User: A lone phenylalanine sits among the helices of a binding site on a tetratricopeptide repeat protein from Acaryochloridaceae. What does this site ask of a nanobody?

Target: MTEKAILDLLYQQGLELTQAGHYQEALERFRQLTSLNQDDSSGWNGQGTTLAALGNLEEALTAFDHVIRLSPTDRCAWNNRGCVLRGLKRYQEAIQSFDRAIELSPGYEAALENRQDVVDQMK

Starting nanobody: QVQLQESGGGLVQAGGSLRLSCAASGSIRSFDAMGWYRQAPGKQRELVAVITSVGTNYADSVKGRFTISRDNAKNTVYLQMDSLRPEDTAVYYCNAFQLRDGLSPYWGQGTQVTVSS

Computed backbone of the complex, before any changes:
Amino acid sequence: MTEKAILDLLYQQGLELTQAGHYQEALERFRQLTSLNQDDSSGWNGQGTTLAALGNLEEALTAFDHVIRLSPTDRCAWNNRGCVLRGLKRYQEAIQSFDRAIELSPGYEAALENRQDVVDQMK
Amino acid sequence: QVQLQESGGGLVQAGGSLRLSCAASGSIRSFDAMGWYRQAPGKQRELVAVITSVGTNYADSVKGRFTISRDNAKNTVYLQMDSLRPEDTAVYYCNAFQLRDGLSPYWGQGTQVTVSS
């Protein structure tokens, strides 16, 4: 089995566990993935998503920052960073992240709605 | 905007039952996952139960005693809590999660559950 095939299997297992709500087990798979290849943005995104679902928002932020470092034009990573920052009540930073997602994709409805939600919470 | 409204908390004797409800309202009408978390004083928030389109998952400490269910027509998730123990005393938070086009987690305000011995 090639290294690529192992990474793909770990990613697929992580996704299936995430979809089933088995977040701690999914996180273990994504961590194994990034331990084998630290430059795999999919593995870091999986970590961020499952960490956010577990309520570990500071660690989720770190994971999404890894995705952005590897893929700075990934609109979804910027939206995800914004969502985590919103949960941490770091509202101005959240808006900046959503703005970057919208700049990359002006029709990005999720980022537009999430940005407006933060603006409304600041009033 | 999305709002989550919890209800059903309160004071109950050990061995008793409570049913928590959480209704989601606002612009988003379906979620990939809905669930319940709890936080006891001095402890970290922990996952209690989650329901997705493909199944359910429970914390080991509540398996066999708690049941999560969802009414998609009402966009509402329920937590039936049976055989309650003093260790279940916590603030219970509803969570709703949408993963389409990125991450969008939503949290309720919390409802207190107190189990007396």

Advisor: The structures and binding effects here are all computed, not measured, so read them as predictions. Numbering is sequential along each chain, with no antibody scheme.

In the nanobody's CDR3, L103 rests against that phenylalanine, target F64, while D101 forms a salt bridge with target R75 and F97 covers target A52 and A53. CDR2 meets the stretch around target G21. Each candidate mutates the best design so far, and only improvements carry forward.

User: Does V54G+L99I+P105M strengthen binding?

Advisor: Yes, predicted binding strengthens greatly. M105 trades proline's contact with target C83 for A52, keeping the backbone hydrogen bond to target R86. G54 and I99 only graze the surface, while binder L47 and F97 gain contact with target Y23. All three mutations carry forward, though none can be credited alone.

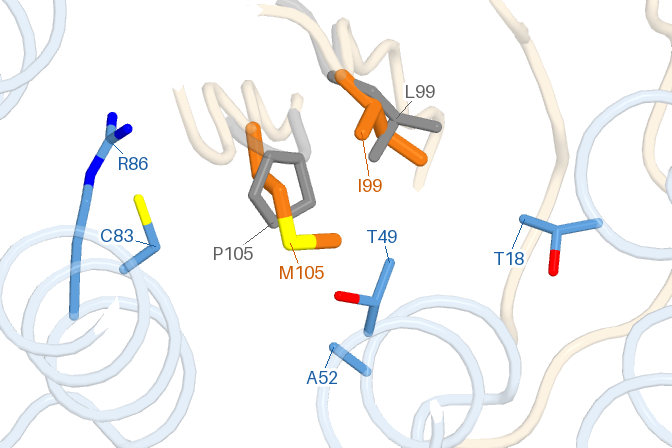
P105M and L99I near target T49, A52 and R86, with old side chains gray, new ones orange and target residues blue. Throughout, dashed lines are the polar contacts of just the one model drawn; a bond that most other predictions lack is treated as absent in the text.

User: What is your verdict on R29F+G54P+D101I: help, hindrance or neither?

Advisor: A large predicted hindrance. CDR1 position 29 stays off the target, and P54 settles against target Q19 and A20. I101 loses both the salt bridge to target R75 and the backbone bond to target Y108, plausibly part of the cost.

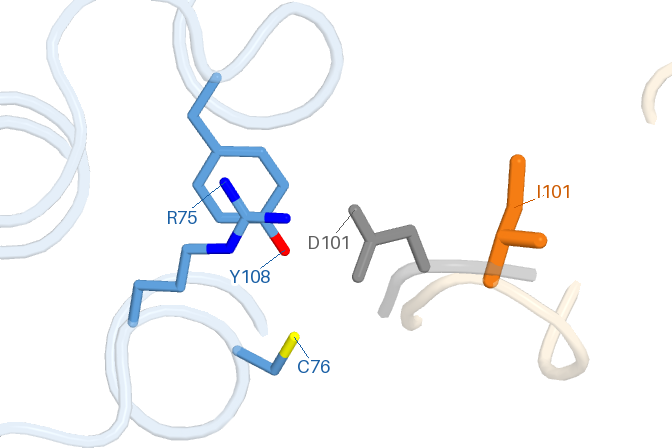
D101I beside target R75, C76 and Y108.

User: If I drop G102D, do I miss a better binder?

Advisor: No, drop it; predicted binding declines. Aspartate presses on target C76 and Y108, which glycine only brushes, and neighbouring binder D101 loses its bonds to target R75 and Y108. The loop may need glycine's small size or flexibility.

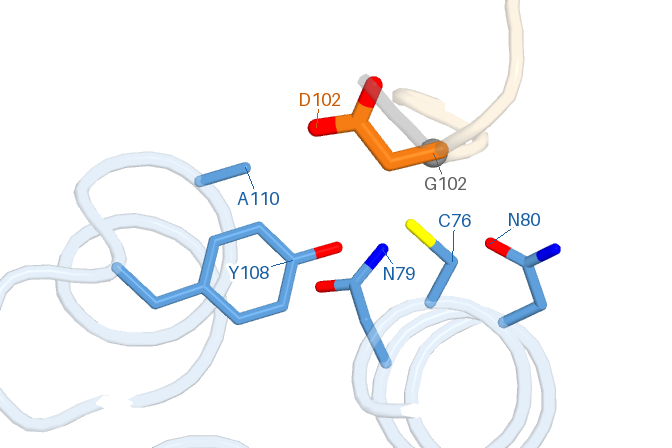
G102D among target C76, N79, N80 and Y108.

User: Does N57T+F97Y+Y106F bind less or more avidly than the best design so far?

Advisor: Less avidly, by prediction. Y97 adds a hydrogen bond to the backbone of target T49, but T57 loses the one to target G21. F106 gives up tyrosine's faint contacts, and binder M105 loses its bond to target R86. Any of these mutations could be responsible.

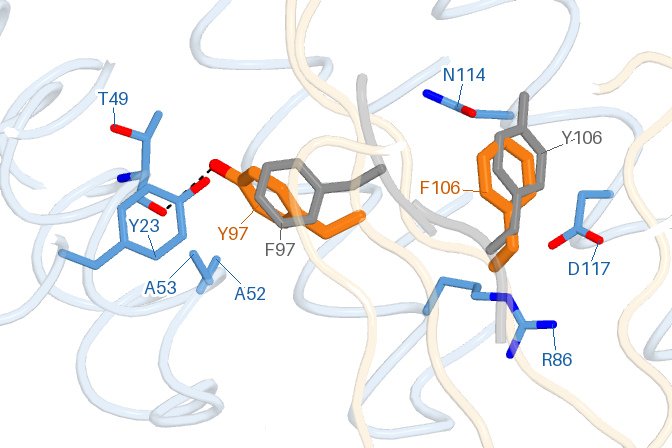
F97Y and Y106F with target T49, A53, R86 and N114.

User: How does L103P affect recognition of the target?

Advisor: Predicted recognition looks essentially the same, so leucine stays. Proline loses the backbone bonds to target N79, N80 and N114 but, in a shifted pose, lies against target F64 as well as N80 and C83. That packing and new CDR2 contacts may compensate.

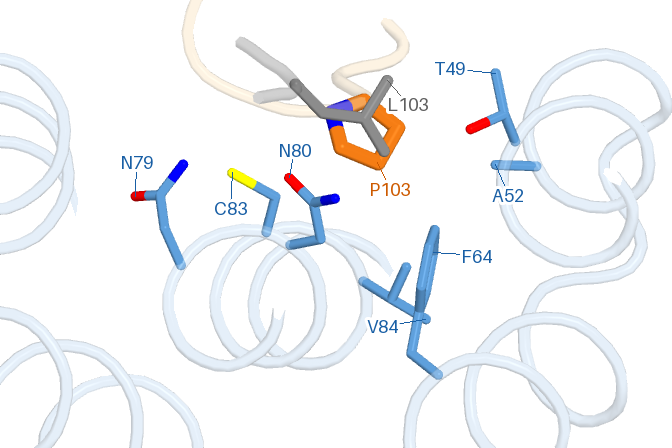
L103P near target F64, N79, N80 and C83.

User: Does L103Y strengthen binding?

Advisor: No, modelled binding gets much weaker. Tyrosine adds contact with target T49 and A52 and keeps the backbone bonds to target N79 and N80, but not N114. Its bulky, polar-tipped ring may suit this recess poorly.

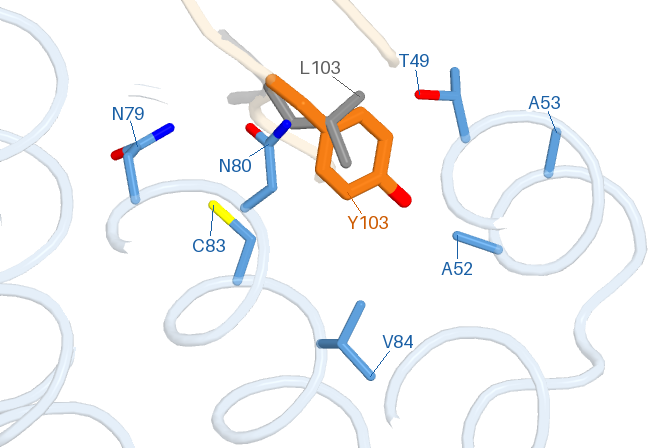
L103Y among target T49, A52, N80 and C83.

User: Is F97P+I99L+G102L a help, a hindrance or neither?

Advisor: A severe hindrance, as computed. Beforehand, F97 rests on target Y23 and A53, while I99 and G102 make only light contact. This candidate cannot be placed reliably on the target, so no new contacts explain the result.

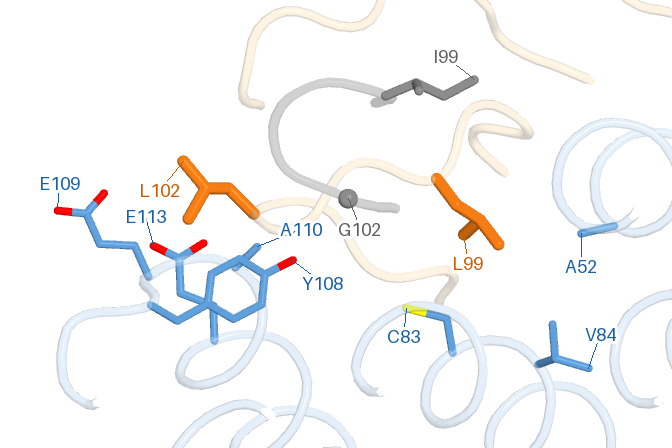
G102L and I99L laid onto the earlier design's pose, near target A52, C83 and Y108.

User: Would dropping L103K mean missing a better binder?

Advisor: No, expected binding declines sharply. Lysine keeps leucine's backbone bonds and hydrogen-bonds to target T49, but loses contact with target C83, while binder F97 leaves target Y23 and A53. Burying a charge probably costs more than the new bond repays.

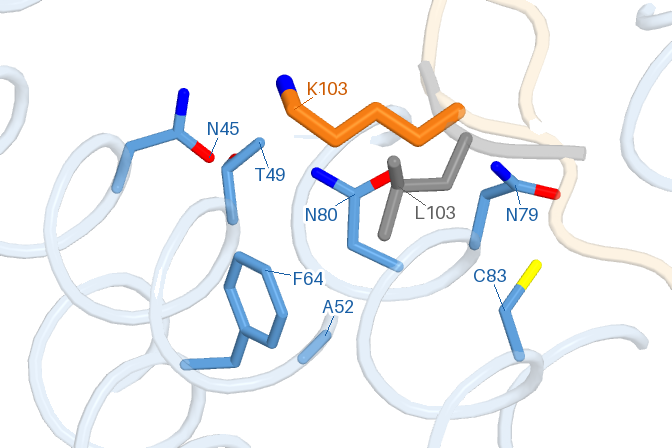
L103K near target T49, F64, N80 and C83.

User: Does R29Y+A33L+L103E bind less or more avidly?

Advisor: Far less avidly in the prediction, with no dependable pose. The original R29 and A33 in CDR1 hardly engage, whereas L103 nestles against target N80 and C83. A charge there may again be costly, but its effect is not isolated.

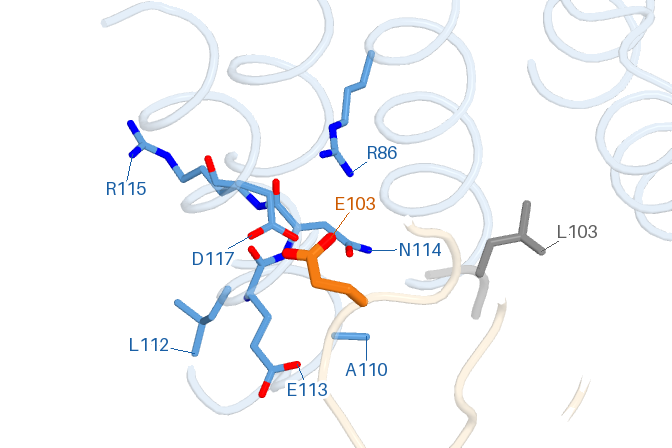
L103E laid onto the earlier design's pose, with target R86, E113, N114 and D117.

User: What does D32N do to recognition?

Advisor: Predicted recognition improves, making this the best design so far. The CDR1 aspartate has no steady contact, while asparagine brushes target Y23. The pose shifts: framework Y37 moves from target A53 to L57, and framework Q39 hydrogen-bonds to target K89. The benefit may be largely indirect.

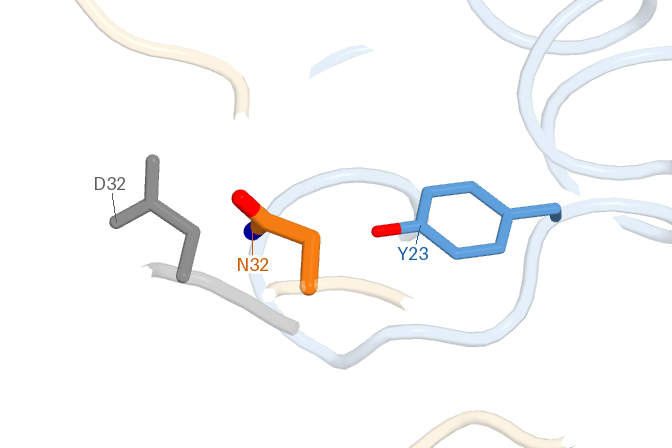
D32N beside target Y23.

User: Does N32S+G54I+L103G strengthen binding?

Advisor: No, computed binding is much weaker, and no trustworthy pose emerges. The candidate replaces N32 near target Y23, the glycine whose backbone bonds to target G21, and the leucine against target F64, N80 and C83. Glycine cannot supply that packing, though each mutation may contribute.

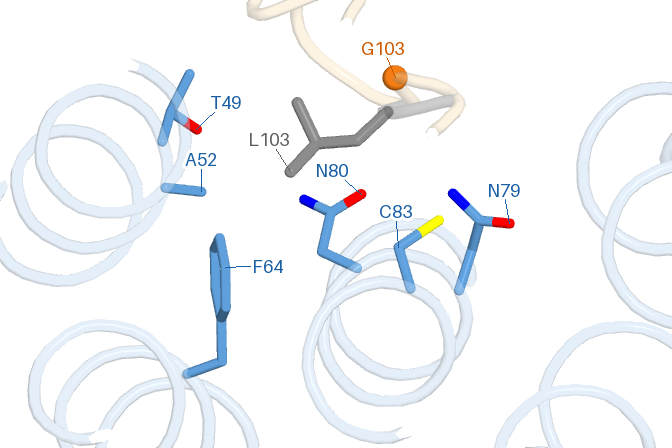
L103G laid onto the earlier design's pose, near target F64, N80 and C83.

User: And your verdict on F97W?

Advisor: A predicted hindrance. Tryptophan keeps contact with target A53 and exchanges target A52 for Y23. The pose shifts, and framework contacts with target L57 and K89 are lost, suggesting that the larger ring dislodges the binder from its seat.

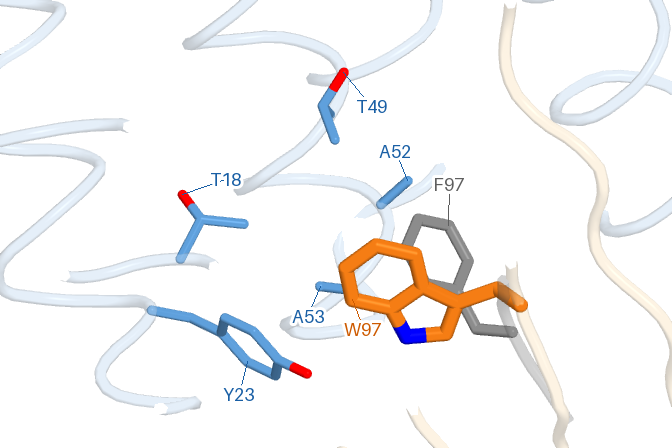
F97W near target Y23, A52 and A53.

User: If I drop S104R, do I miss a better binder?

Advisor: Yes, keep it; it is predicted to bind better and carries forward. Serine's hydrogen bond to target N114 gives way to a salt bridge with target E113 and contact with A110. A long, positive side chain seems suited to this acidic spot.

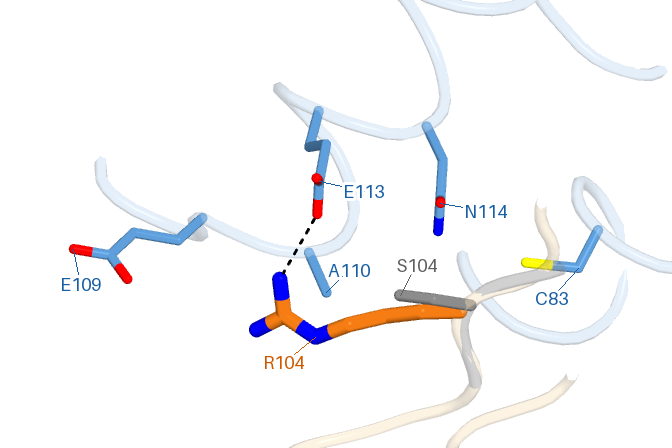
S104R with target A110, E113 and N114.

User: Does D101Y bind less or more avidly than the best design so far?

Advisor: Less avidly, as modelled. The backbone bond to target Y108 survives, but the salt bridge to target R75 goes. As with isoleucine, the missing negative charge is the likely problem.

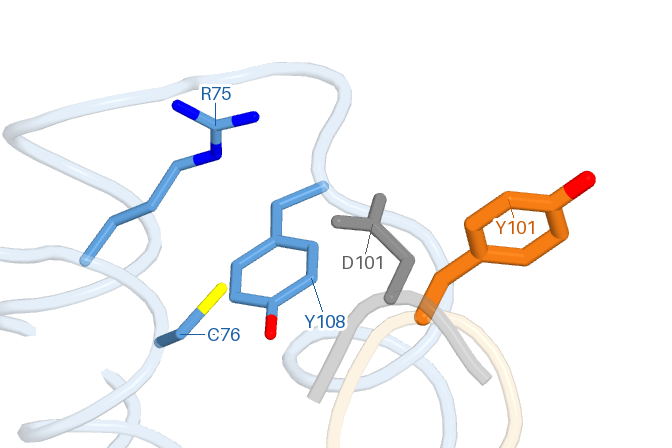
D101Y beside target R75, C76 and Y108.

User: How does N32S alone affect recognition?

Advisor: Predicted recognition suffers badly. Serine loses the light touch on target Y23, and binder T52 lets go of target G21 and Y23. Since serine is also neutral, asparagine's advantage over aspartate probably involves more than removing a charge.

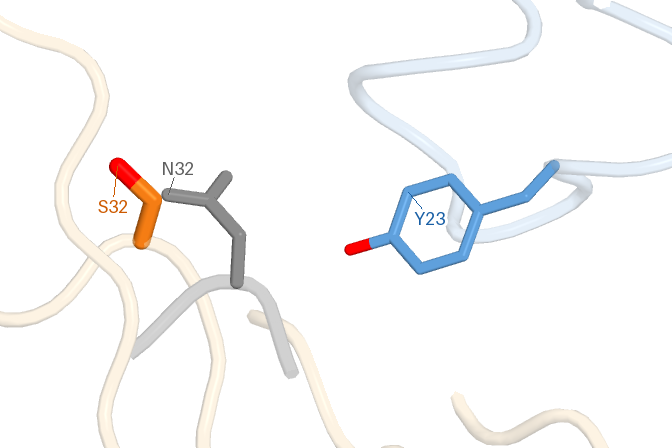
N32S beside target Y23.

User: Does V50E strengthen binding?

Advisor: No, predicted binding stays about the same, so valine remains. In CDR2 it only skims target A53, and glutamate likewise skims target Y23, A53 and L54. Such loose contact may explain why a charge is tolerated.

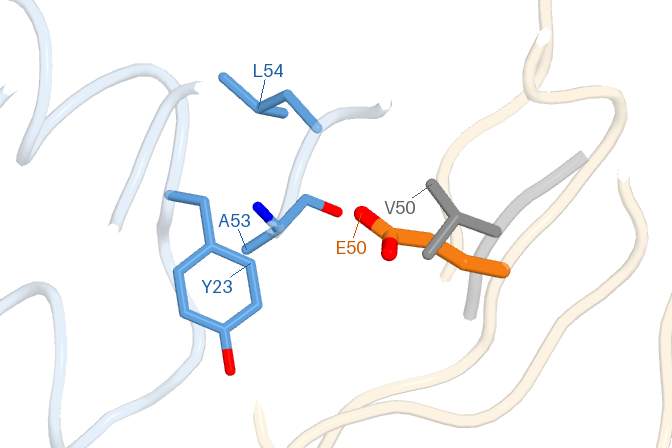
V50E near target Y23, A53 and L54.

User: Is R100D+R104W+Y106E a help, a hindrance or neither?

Advisor: A major predicted hindrance, with a shifted pose. D100 loses a faint contact with target A110, and W104 trades the salt bridge to target E113 for a hydrogen bond to N114. E106 leaves target E113 and pairs with R86, but sits near the target's negative D117. A more negative loop plausibly suits this acidic stretch poorly.

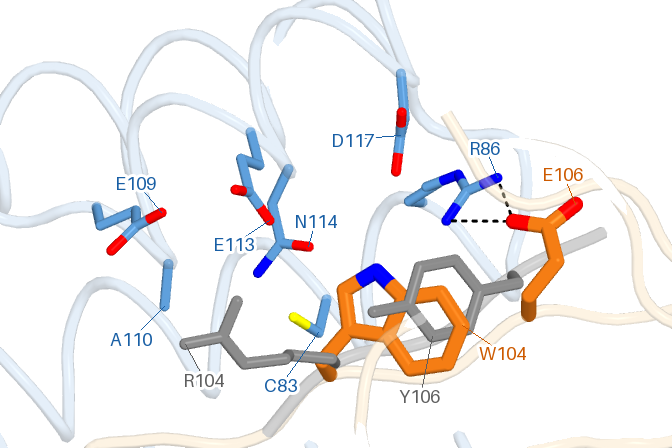
R104W and Y106E with target R86, E113, N114 and D117.

User: What about L103Y on the current design: would dropping it lose a better binder?

Advisor: No, drop it; predicted binding declines. This time tyrosine keeps all of leucine's contacts and adds hydrogen bonds to target T49, although binder I99 loses its contact there. Crowding is possible, but the contacts do not clearly explain the decline.

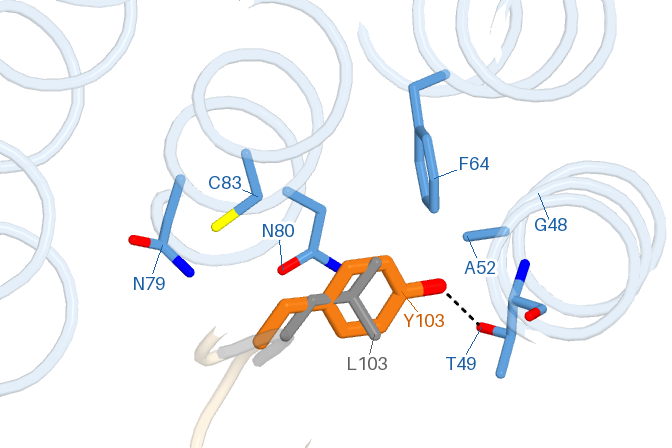
L103Y among target T49, F64, N80 and C83.

User: Does I28R+F97M+Q98T bind less or more avidly?

Advisor: More avidly, by prediction, so all three mutations stay. Positions 28 and 98 have no steady target contact before or after, and methionine covers target A52 and A53 as phenylalanine does. Binder A33 now reaches target A53, and binder I99 reaches target Y23. Flexible methionine may let them settle closer, but its share is unknown.

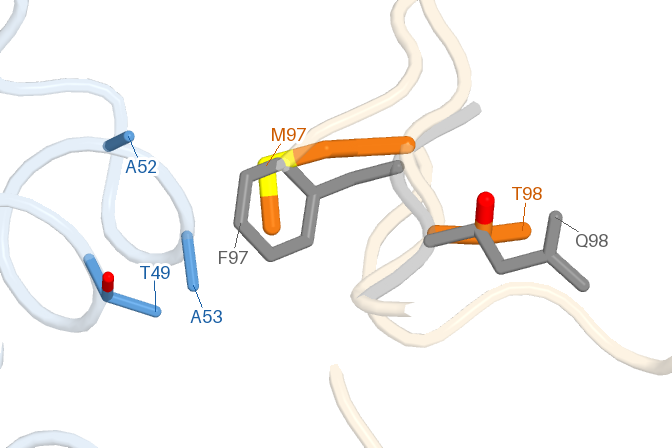
F97M and Q98T near target T49, A52 and A53.

User: Which design is best overall?

Advisor: That last candidate, which carries I28R+D32N+V54G+F97M+Q98T+L99I+S104R+P105M. It is predicted to bind far better than the starting nanobody, with a confidently modelled interface.

Final design: QVQLQESGGGLVQAGGSLRLSCAASGSRRSFNAMGWYRQAPGKQRELVAVITSGGTNYADSVKGRFTISRDNAKNTVYLQMDSLRPEDTAVYYCNAMTIRDGLRMYWGQGTQVTVSS

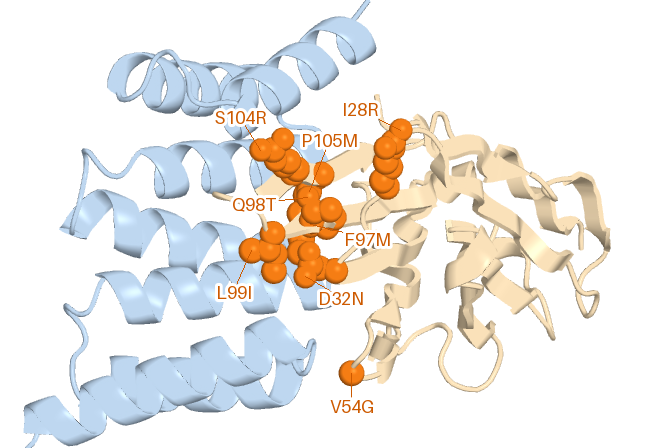
The whole final complex, with the target pale blue, the binder pale orange and side chains that differ from the start as orange spheres.

User: So what does this target want from a binder?

Advisor: The predictions favor a CDR3 with a nonpolar anchor flanked by matching charges. A moderately sized side chain at 103, leucine or comparably proline, sits against target F64, N80 and C83. Aspartate at 101 pairs with target R75, arginine at 104 pairs with target E113, and glycine suits 102. M97 covers target A52 and A53, and M105 lies against target C83, though both methionines arrive only alongside other mutations.

Outside CDR3, they favor asparagine at 32, which ends up hydrogen-bonded to target Y23. Binder T52 and G54 hold the backbone of target G21, and framework Q39 bonds to target K89.

They disfavor lysine or tyrosine at 103, tryptophan at 97, aspartate at 102, serine at 32 and losing the charge at 101. Even an added hydrogen bond can come with weaker predicted binding when the side chain's size or charge seems ill suited to its place.